A phenylalanine on a loop, with acidic residues nearby, marks this site on an EthD domain-containing protein from Nocardiaceae.

Target: MTAKRLMLLATYNISKDRTEEEYDEFCREVDTPFYNSIPGVVRYSNWKVVEENLGSVGFKYIDFIVVEGDEPFKMFEDNQKIKDFIVKWEEQWAEFGTDEQYLGKNYQIVKLEEVAAPD

Starting minibinder: GLNFDTPEEMARFLEEIKGKASLEELKAMFKEAKEEYEAYRAAGDTSEEAKRKKELARKLYARLMQKAREAAQ

This is the structural model for those sequences.
Amino acid sequence: MTAKRLMLLATYNISKDRTEEEYDEFCREVDTPFYNSIPGVVRYSNWKVVEENLGSVGFKYIDFIVVEGDEPFKMFEDNQKIKDFIVKWEEQWAEFGTDEQYLGKNYQIVKLEEVAAPD
Amino acid sequence: GLNFDTPEEMARFLEEIKGKASLEELKAMFKEAKEEYEAYRAAGDTSEEAKRKKELARKLYARLMQKAREAAQ
Repeated sequence: MTAKRLMLLATYNISKDRTEEEYDEFCREVDTPFYNSIPGVVRYSNWKVVEENLGSVGFKYIDFIVVEGDEPFKMFEDNQKIKDFIVKWEEQWAEFGTDEQYLGKNYQIVKLEEVAAPD
Repeated sequence: GLNFDTPEEMARFLEEIKGKASLEELKAMFKEAKEEYEAYRAAGDTSEEAKRKKELARKLYARLMQKAREAAQ
């Protein structure tokens, strides 16, 4: 059985107390090197919305993390370095949610299965 | 609300609730801390008390998110 390849996609905004420039630097210098160094991570990239179509998506940022392994999403439960990094990110960068929707209005996390890809 | 005379009191509180507070308790604490911080922010208050309220809200949010992820597993 070949190892599974899956993707986690996150949409979000950052804290009103942080600037876009500060976050760009964090992404380049800390965030992408951290995740891309972890066994099982195939590719991690941060993306910024530069243009919206008709209507608004409500988030400025999208992260894509492609992972591989027997149970590729278990690293988010089992890898203490990842868990600690996420907590630190939430302390320092995340836009707050509400008491009814603590994930924030535009903070979404989805787990994706590849349906098709080019050869 | 949650008020602390010193930063050390806040740190002890956050350590004491580590792993003990339920999801619902964290939601309630976060809601109050967030509202207090937002009031300081709206007033343009940059005092040491405003900074402590911000730190409390930020740390409670991270604990709430951690608890929510564990519950979803």

The binder's second and third helices lie against the target around this residue, F96. Each variant is compared with the parent, the best design so far. All structures and outcomes come from prediction rather than measurement, and real binding may differ.

## Positions 65 and 66

What do M65F and Q66R do together? The variant ranks far lower. Like methionine, F65 contacts target E90, L103 and Y107, but it loses Y102, while R66 keeps the contact with target V87. A rigid ring may fit less well than flexible methionine, though neither replacement is tested alone.

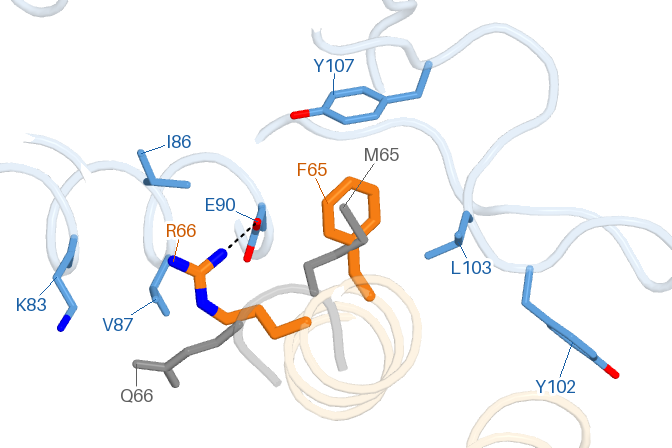
M65F and Q66R near target V87, E90, L103 and Y107, with old side chains gray, new ones orange and target residues blue. The close-ups each come from a single predicted structure, whose polar contacts are dashed; the text goes by what most predictions agree on, which may be fewer bonds.

## Along the second helix

How do K27R, F30L and R41T fare? The modelled interface deteriorates sharply. Binder positions 27 and 30 lose their packing against target Y102 and F96, respectively. Short T41 only grazes target D17, where arginine formed a salt bridge and also hydrogen-bonded to the neighboring K16 backbone.

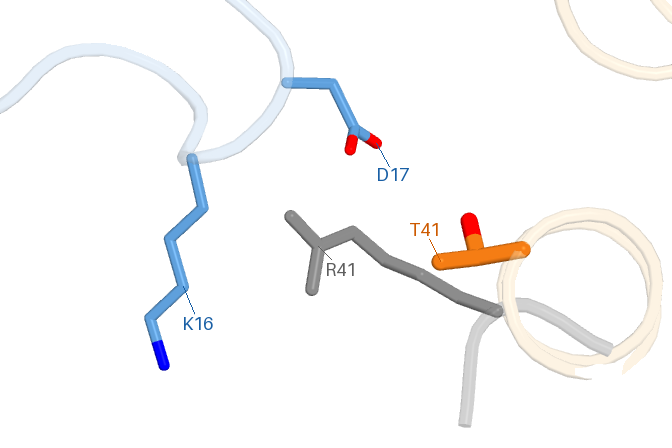
R41T beside target K16 and D17.

## Positions 34 and 64

What follows from K34R with L64V? This variant ranks higher and becomes the parent. R34 keeps lysine's contacts with target F96 and the G97 backbone, adding a hydrogen bond to the T98 backbone and a salt bridge with D99. V64 still rests against target Y102. Arginine's broad charged tip plausibly suits this loop, but valine may also contribute.

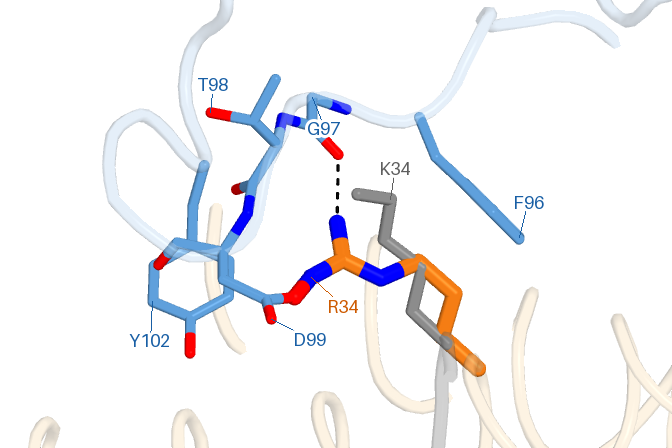
K34R with target residues F96 to D99 and Y102.

## Positions 34 and 58

What happens with R34K and R58L? The variant ranks far lower, with no reliable placement on the target. In the parent, binder R58 hydrogen-bonds to the backbone of target E90, E91 and A94 while lying against F96. Leucine's side chain cannot make those bonds, a likely cost.

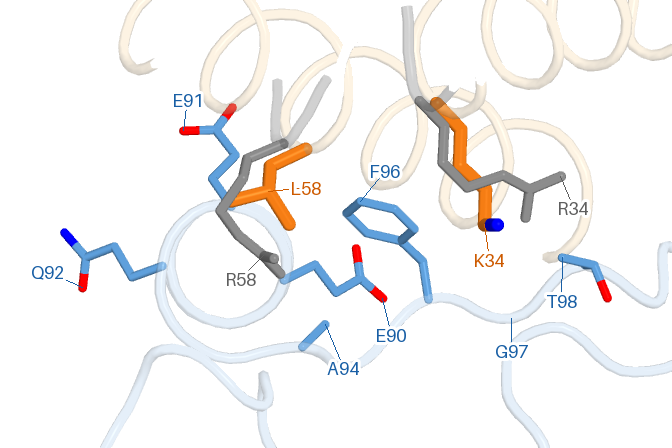
R58L and R34K near target E90, E91, A94, F96 and G97.

## Positions 37 and 69

How does the binder take Y37R with R69M? Its modelled interface deteriorates greatly. R37 trades tyrosine's hydrogen bond to target D17 for a salt bridge and touches F96, while uncharged M69 gives up the salt bridge to target E90. Either replacement could be responsible.

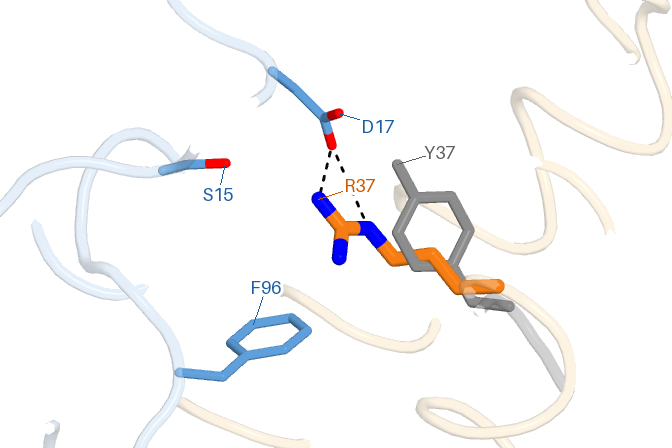
Y37R near target S15, D17 and F96.

## Along the third helix

What comes of A57V, A62V and R69K? The variant ranks much lower, and its position on the target is uncertain. In the parent, binder A57 sits against target F96, and A62 against E90 and E91. Branched valines may crowd these spots, and lysine may reproduce R69's bridge to target E90 poorly.

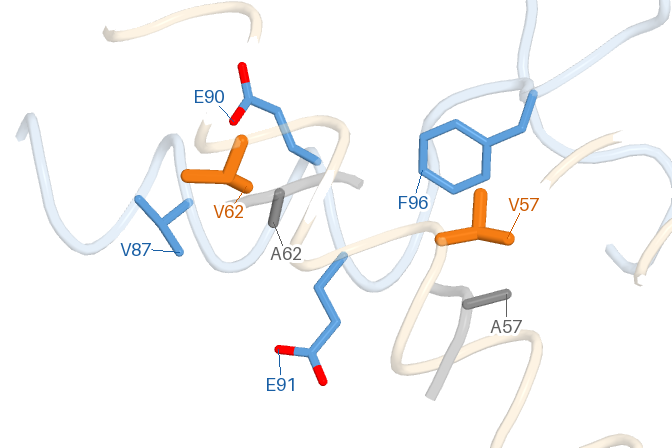
A62V and A57V near target V87, E90, E91 and F96.

## Positions 34, 58 and 63

Where do R34V, R58K and R63G lead? To a far lower rank, without a dependable bound arrangement. Valine cannot supply R34's polar contacts, and glycine removes R63's salt bridge to target E91. K58 keeps the charge but has fewer hydrogen-bond donors than arginine, which may matter against the target backbone.

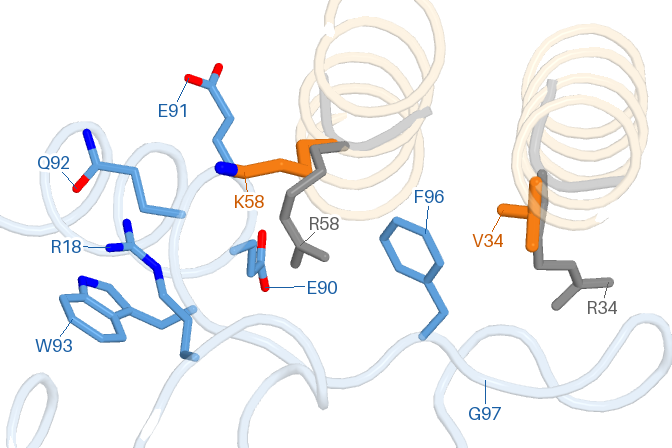
R58K and R34V, laid onto the parent's pose, near target E90, E91, F96 and G97.

## Positions 35 and 59

What is the effect of E35Q with K59R? The ranking is about the same, so the parent stays. Q35 removes a negative charge near target D99, and R59 repeats lysine's packing and salt bridge with target E91.

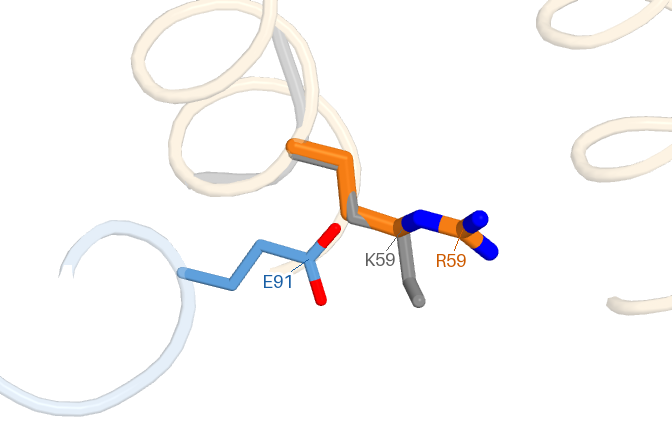
K59R beside target E91.

## Positions 37 and 44

How do Y37K and G44E turn out? The modelled interface deteriorates markedly. K37 touches target F96 but loses tyrosine's hydrogen bond to D17. Binder position 44 makes no lasting contact either way, although replacing a loop glycine could strain the fold.

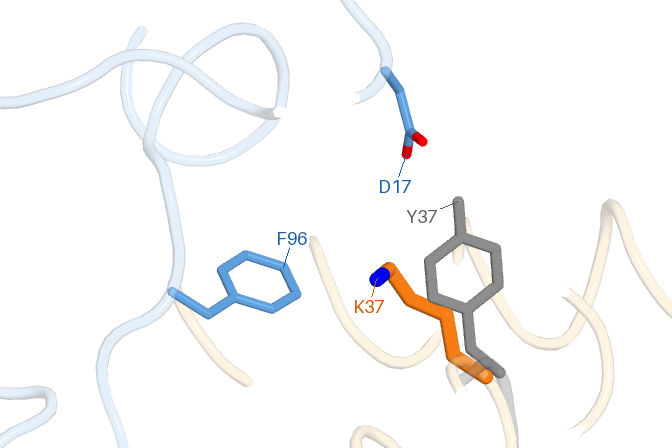
Y37K near target D17 and F96.

## Positions 34 and 63

What about R34K with R63Q? The variant ranks roughly level with the parent, which is retained. K34 keeps target F96 and G97 but loses T98 and D99, and Q63 drops the bridge to target E91. Those lost contacts seem dispensable, which points to R58L as the cause when it accompanied R34K.

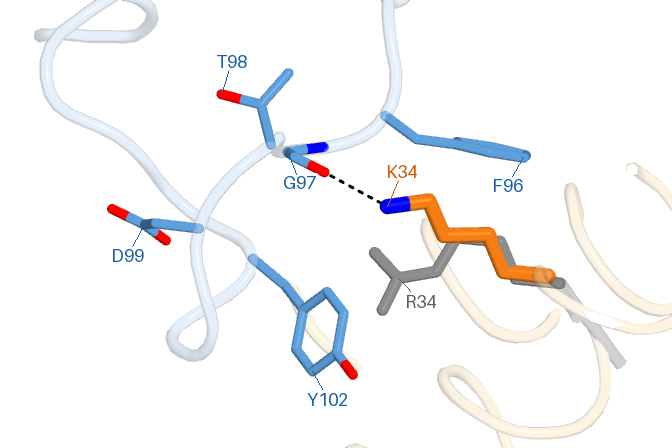
R34K with target residues F96 to D99 and Y102.

## Positions 31, 57 and 69

What do K31M, A57W and R69E bring? A far lower rank, and no trustworthy placement. M31 removes a positive charge beside target D99, W57 adds bulk where alanine met target F96, and E69 repels its former partner, target E90. Any of these could unsettle the complex.

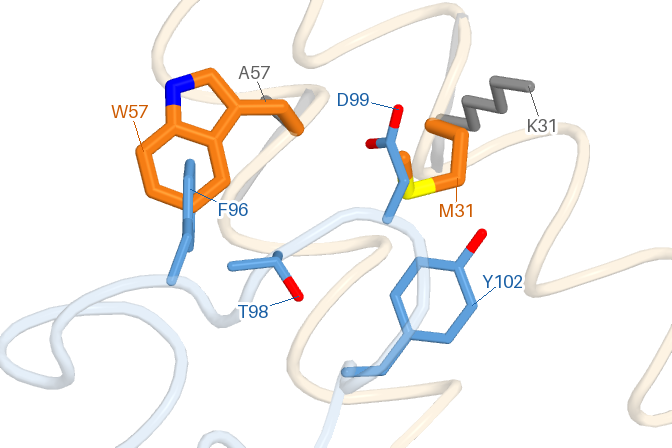
A57W and K31M, laid onto the parent's pose, near target F96, D99 and Y102.

## Positions 58 and 63

How does the pair R58I and R63I compare? The modelled interface deteriorates steeply. I58 still contacts target E91 and F96 but loses the backbone hydrogen bonds, and I63 loses the bridge to E91. Since R63Q shed that bridge without evident cost, position 58 is the likelier cause.

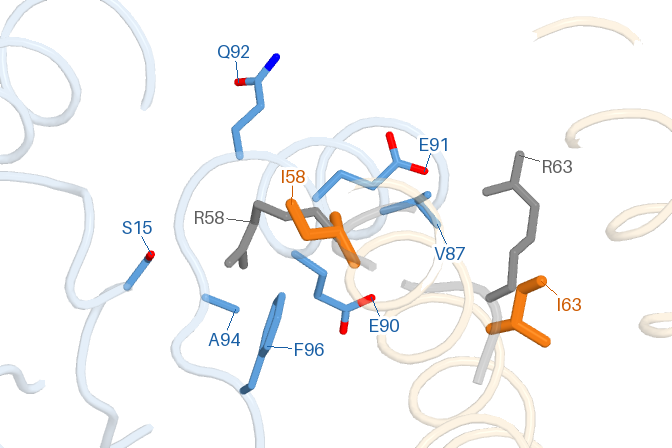
R58I and R63I near target E90, E91, A94 and F96.

## Positions 51 and 65

What results from K51E with M65R? The modelled interface improves, and both are carried forward. R65 gives up target Y102 but still lies along E90, L103 and Y107, adding a salt bridge to E90 and a hydrogen bond to Y107. A flexible chain with a charged tip appears to suit this mixed surface. Binder position 51 has no lasting contact, so arginine probably drives the gain.

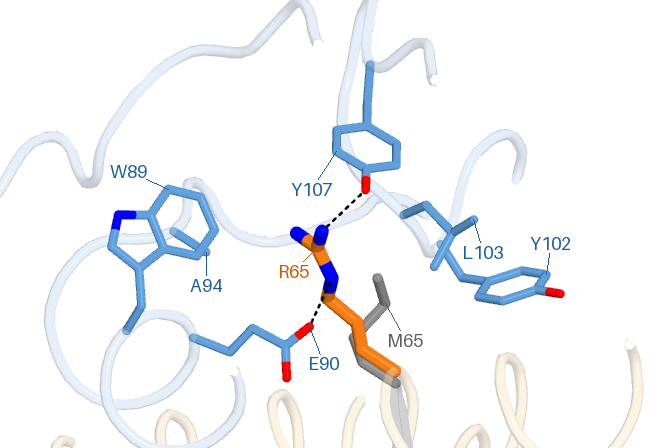
M65R among target E90, Y102, L103 and Y107.

## Positions 57 and 65

How do A57M and R65Y perform? The variant ranks far lower. Y65 regains target Y102 but forfeits the bridge to E90 and the hydrogen bond to Y107, suggesting that packing cannot stand in for them. M57 still touches target F96, though its bulk may add to the cost.

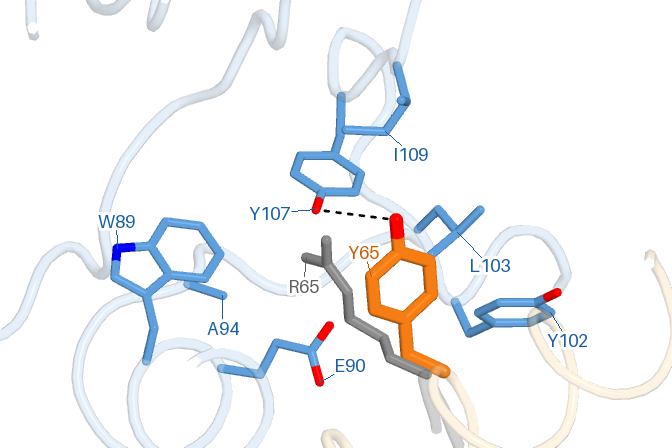
R65Y among target E90, Y102, L103 and Y107.

## Positions 41 and 59

What happens under R41S and K59E? The modelled interface deteriorates substantially. Small S41 only brushes target K16, losing the bond to its backbone and the bridge to D17. E59 puts a negative charge beside target E91. Both changes plausibly hurt on this acidic surface.

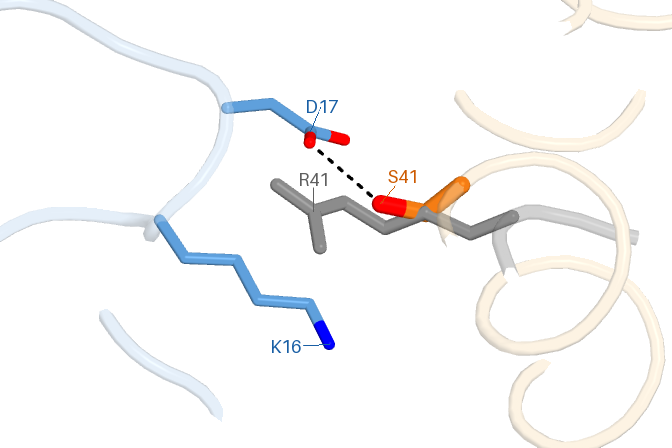
R41S beside target K16 and D17.

## Positions 35, 63 and 66

What do E35D, R63Q and Q66R yield? The variant ranks higher and replaces the parent. Shorter D35 no longer holds its charge near target D99, Q63 releases target E91, and R66 rests on target V87, which glutamine only skimmed. Less repulsion and closer packing may help, but the credit cannot be divided.

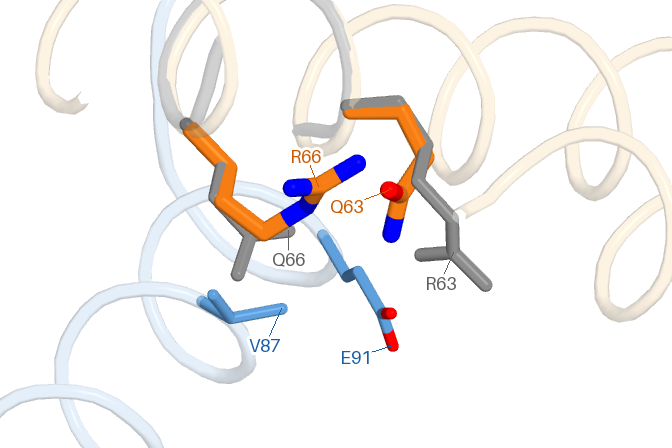
Q66R and R63Q near target V87 and E91.

## The resulting design

This variant is the best overall. It carries K34R, E35D, K51E, R63Q, L64V, M65R and Q66R, ranks far above the start, and has a confidently predicted interface.

Its sequence: GLNFDTPEEMARFLEEIKGKASLEELKAMFKEARDEYEAYRAAGDTSEEAERKKELARKLYAQVRRKAREAAQ

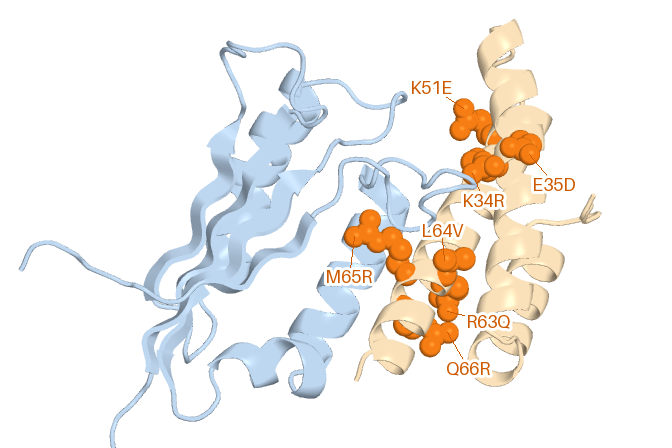
The whole complex, with the target pale blue, the binder pale orange and side chains that differ from the start as orange spheres.

## What the target wants

Around target F96, the predictions favor binder F30, Y61, a small A57 and arginine at 58, which also bonds to the backbone of target E90, E91 and A94. Binder Y61, never varied, adds hydrogen bonds along the target's loop.

They also favor long, positively charged side chains facing the acids: binder R65 and R69 at target E90, R41 at target D17 alongside binder Y37, and arginine or lysine at 34 and 59. Binder V64 and R66 pack against target Y102 and V87, while position 63 needs no charge.

The predictions disfavor variants that replace R58, shorten R41, swap Y37 for a basic residue, enlarge A57 or A62, put a ring at 65, or place acids opposite target E90 and E91. Because replacements always came in groups, each individual preference remains an inference.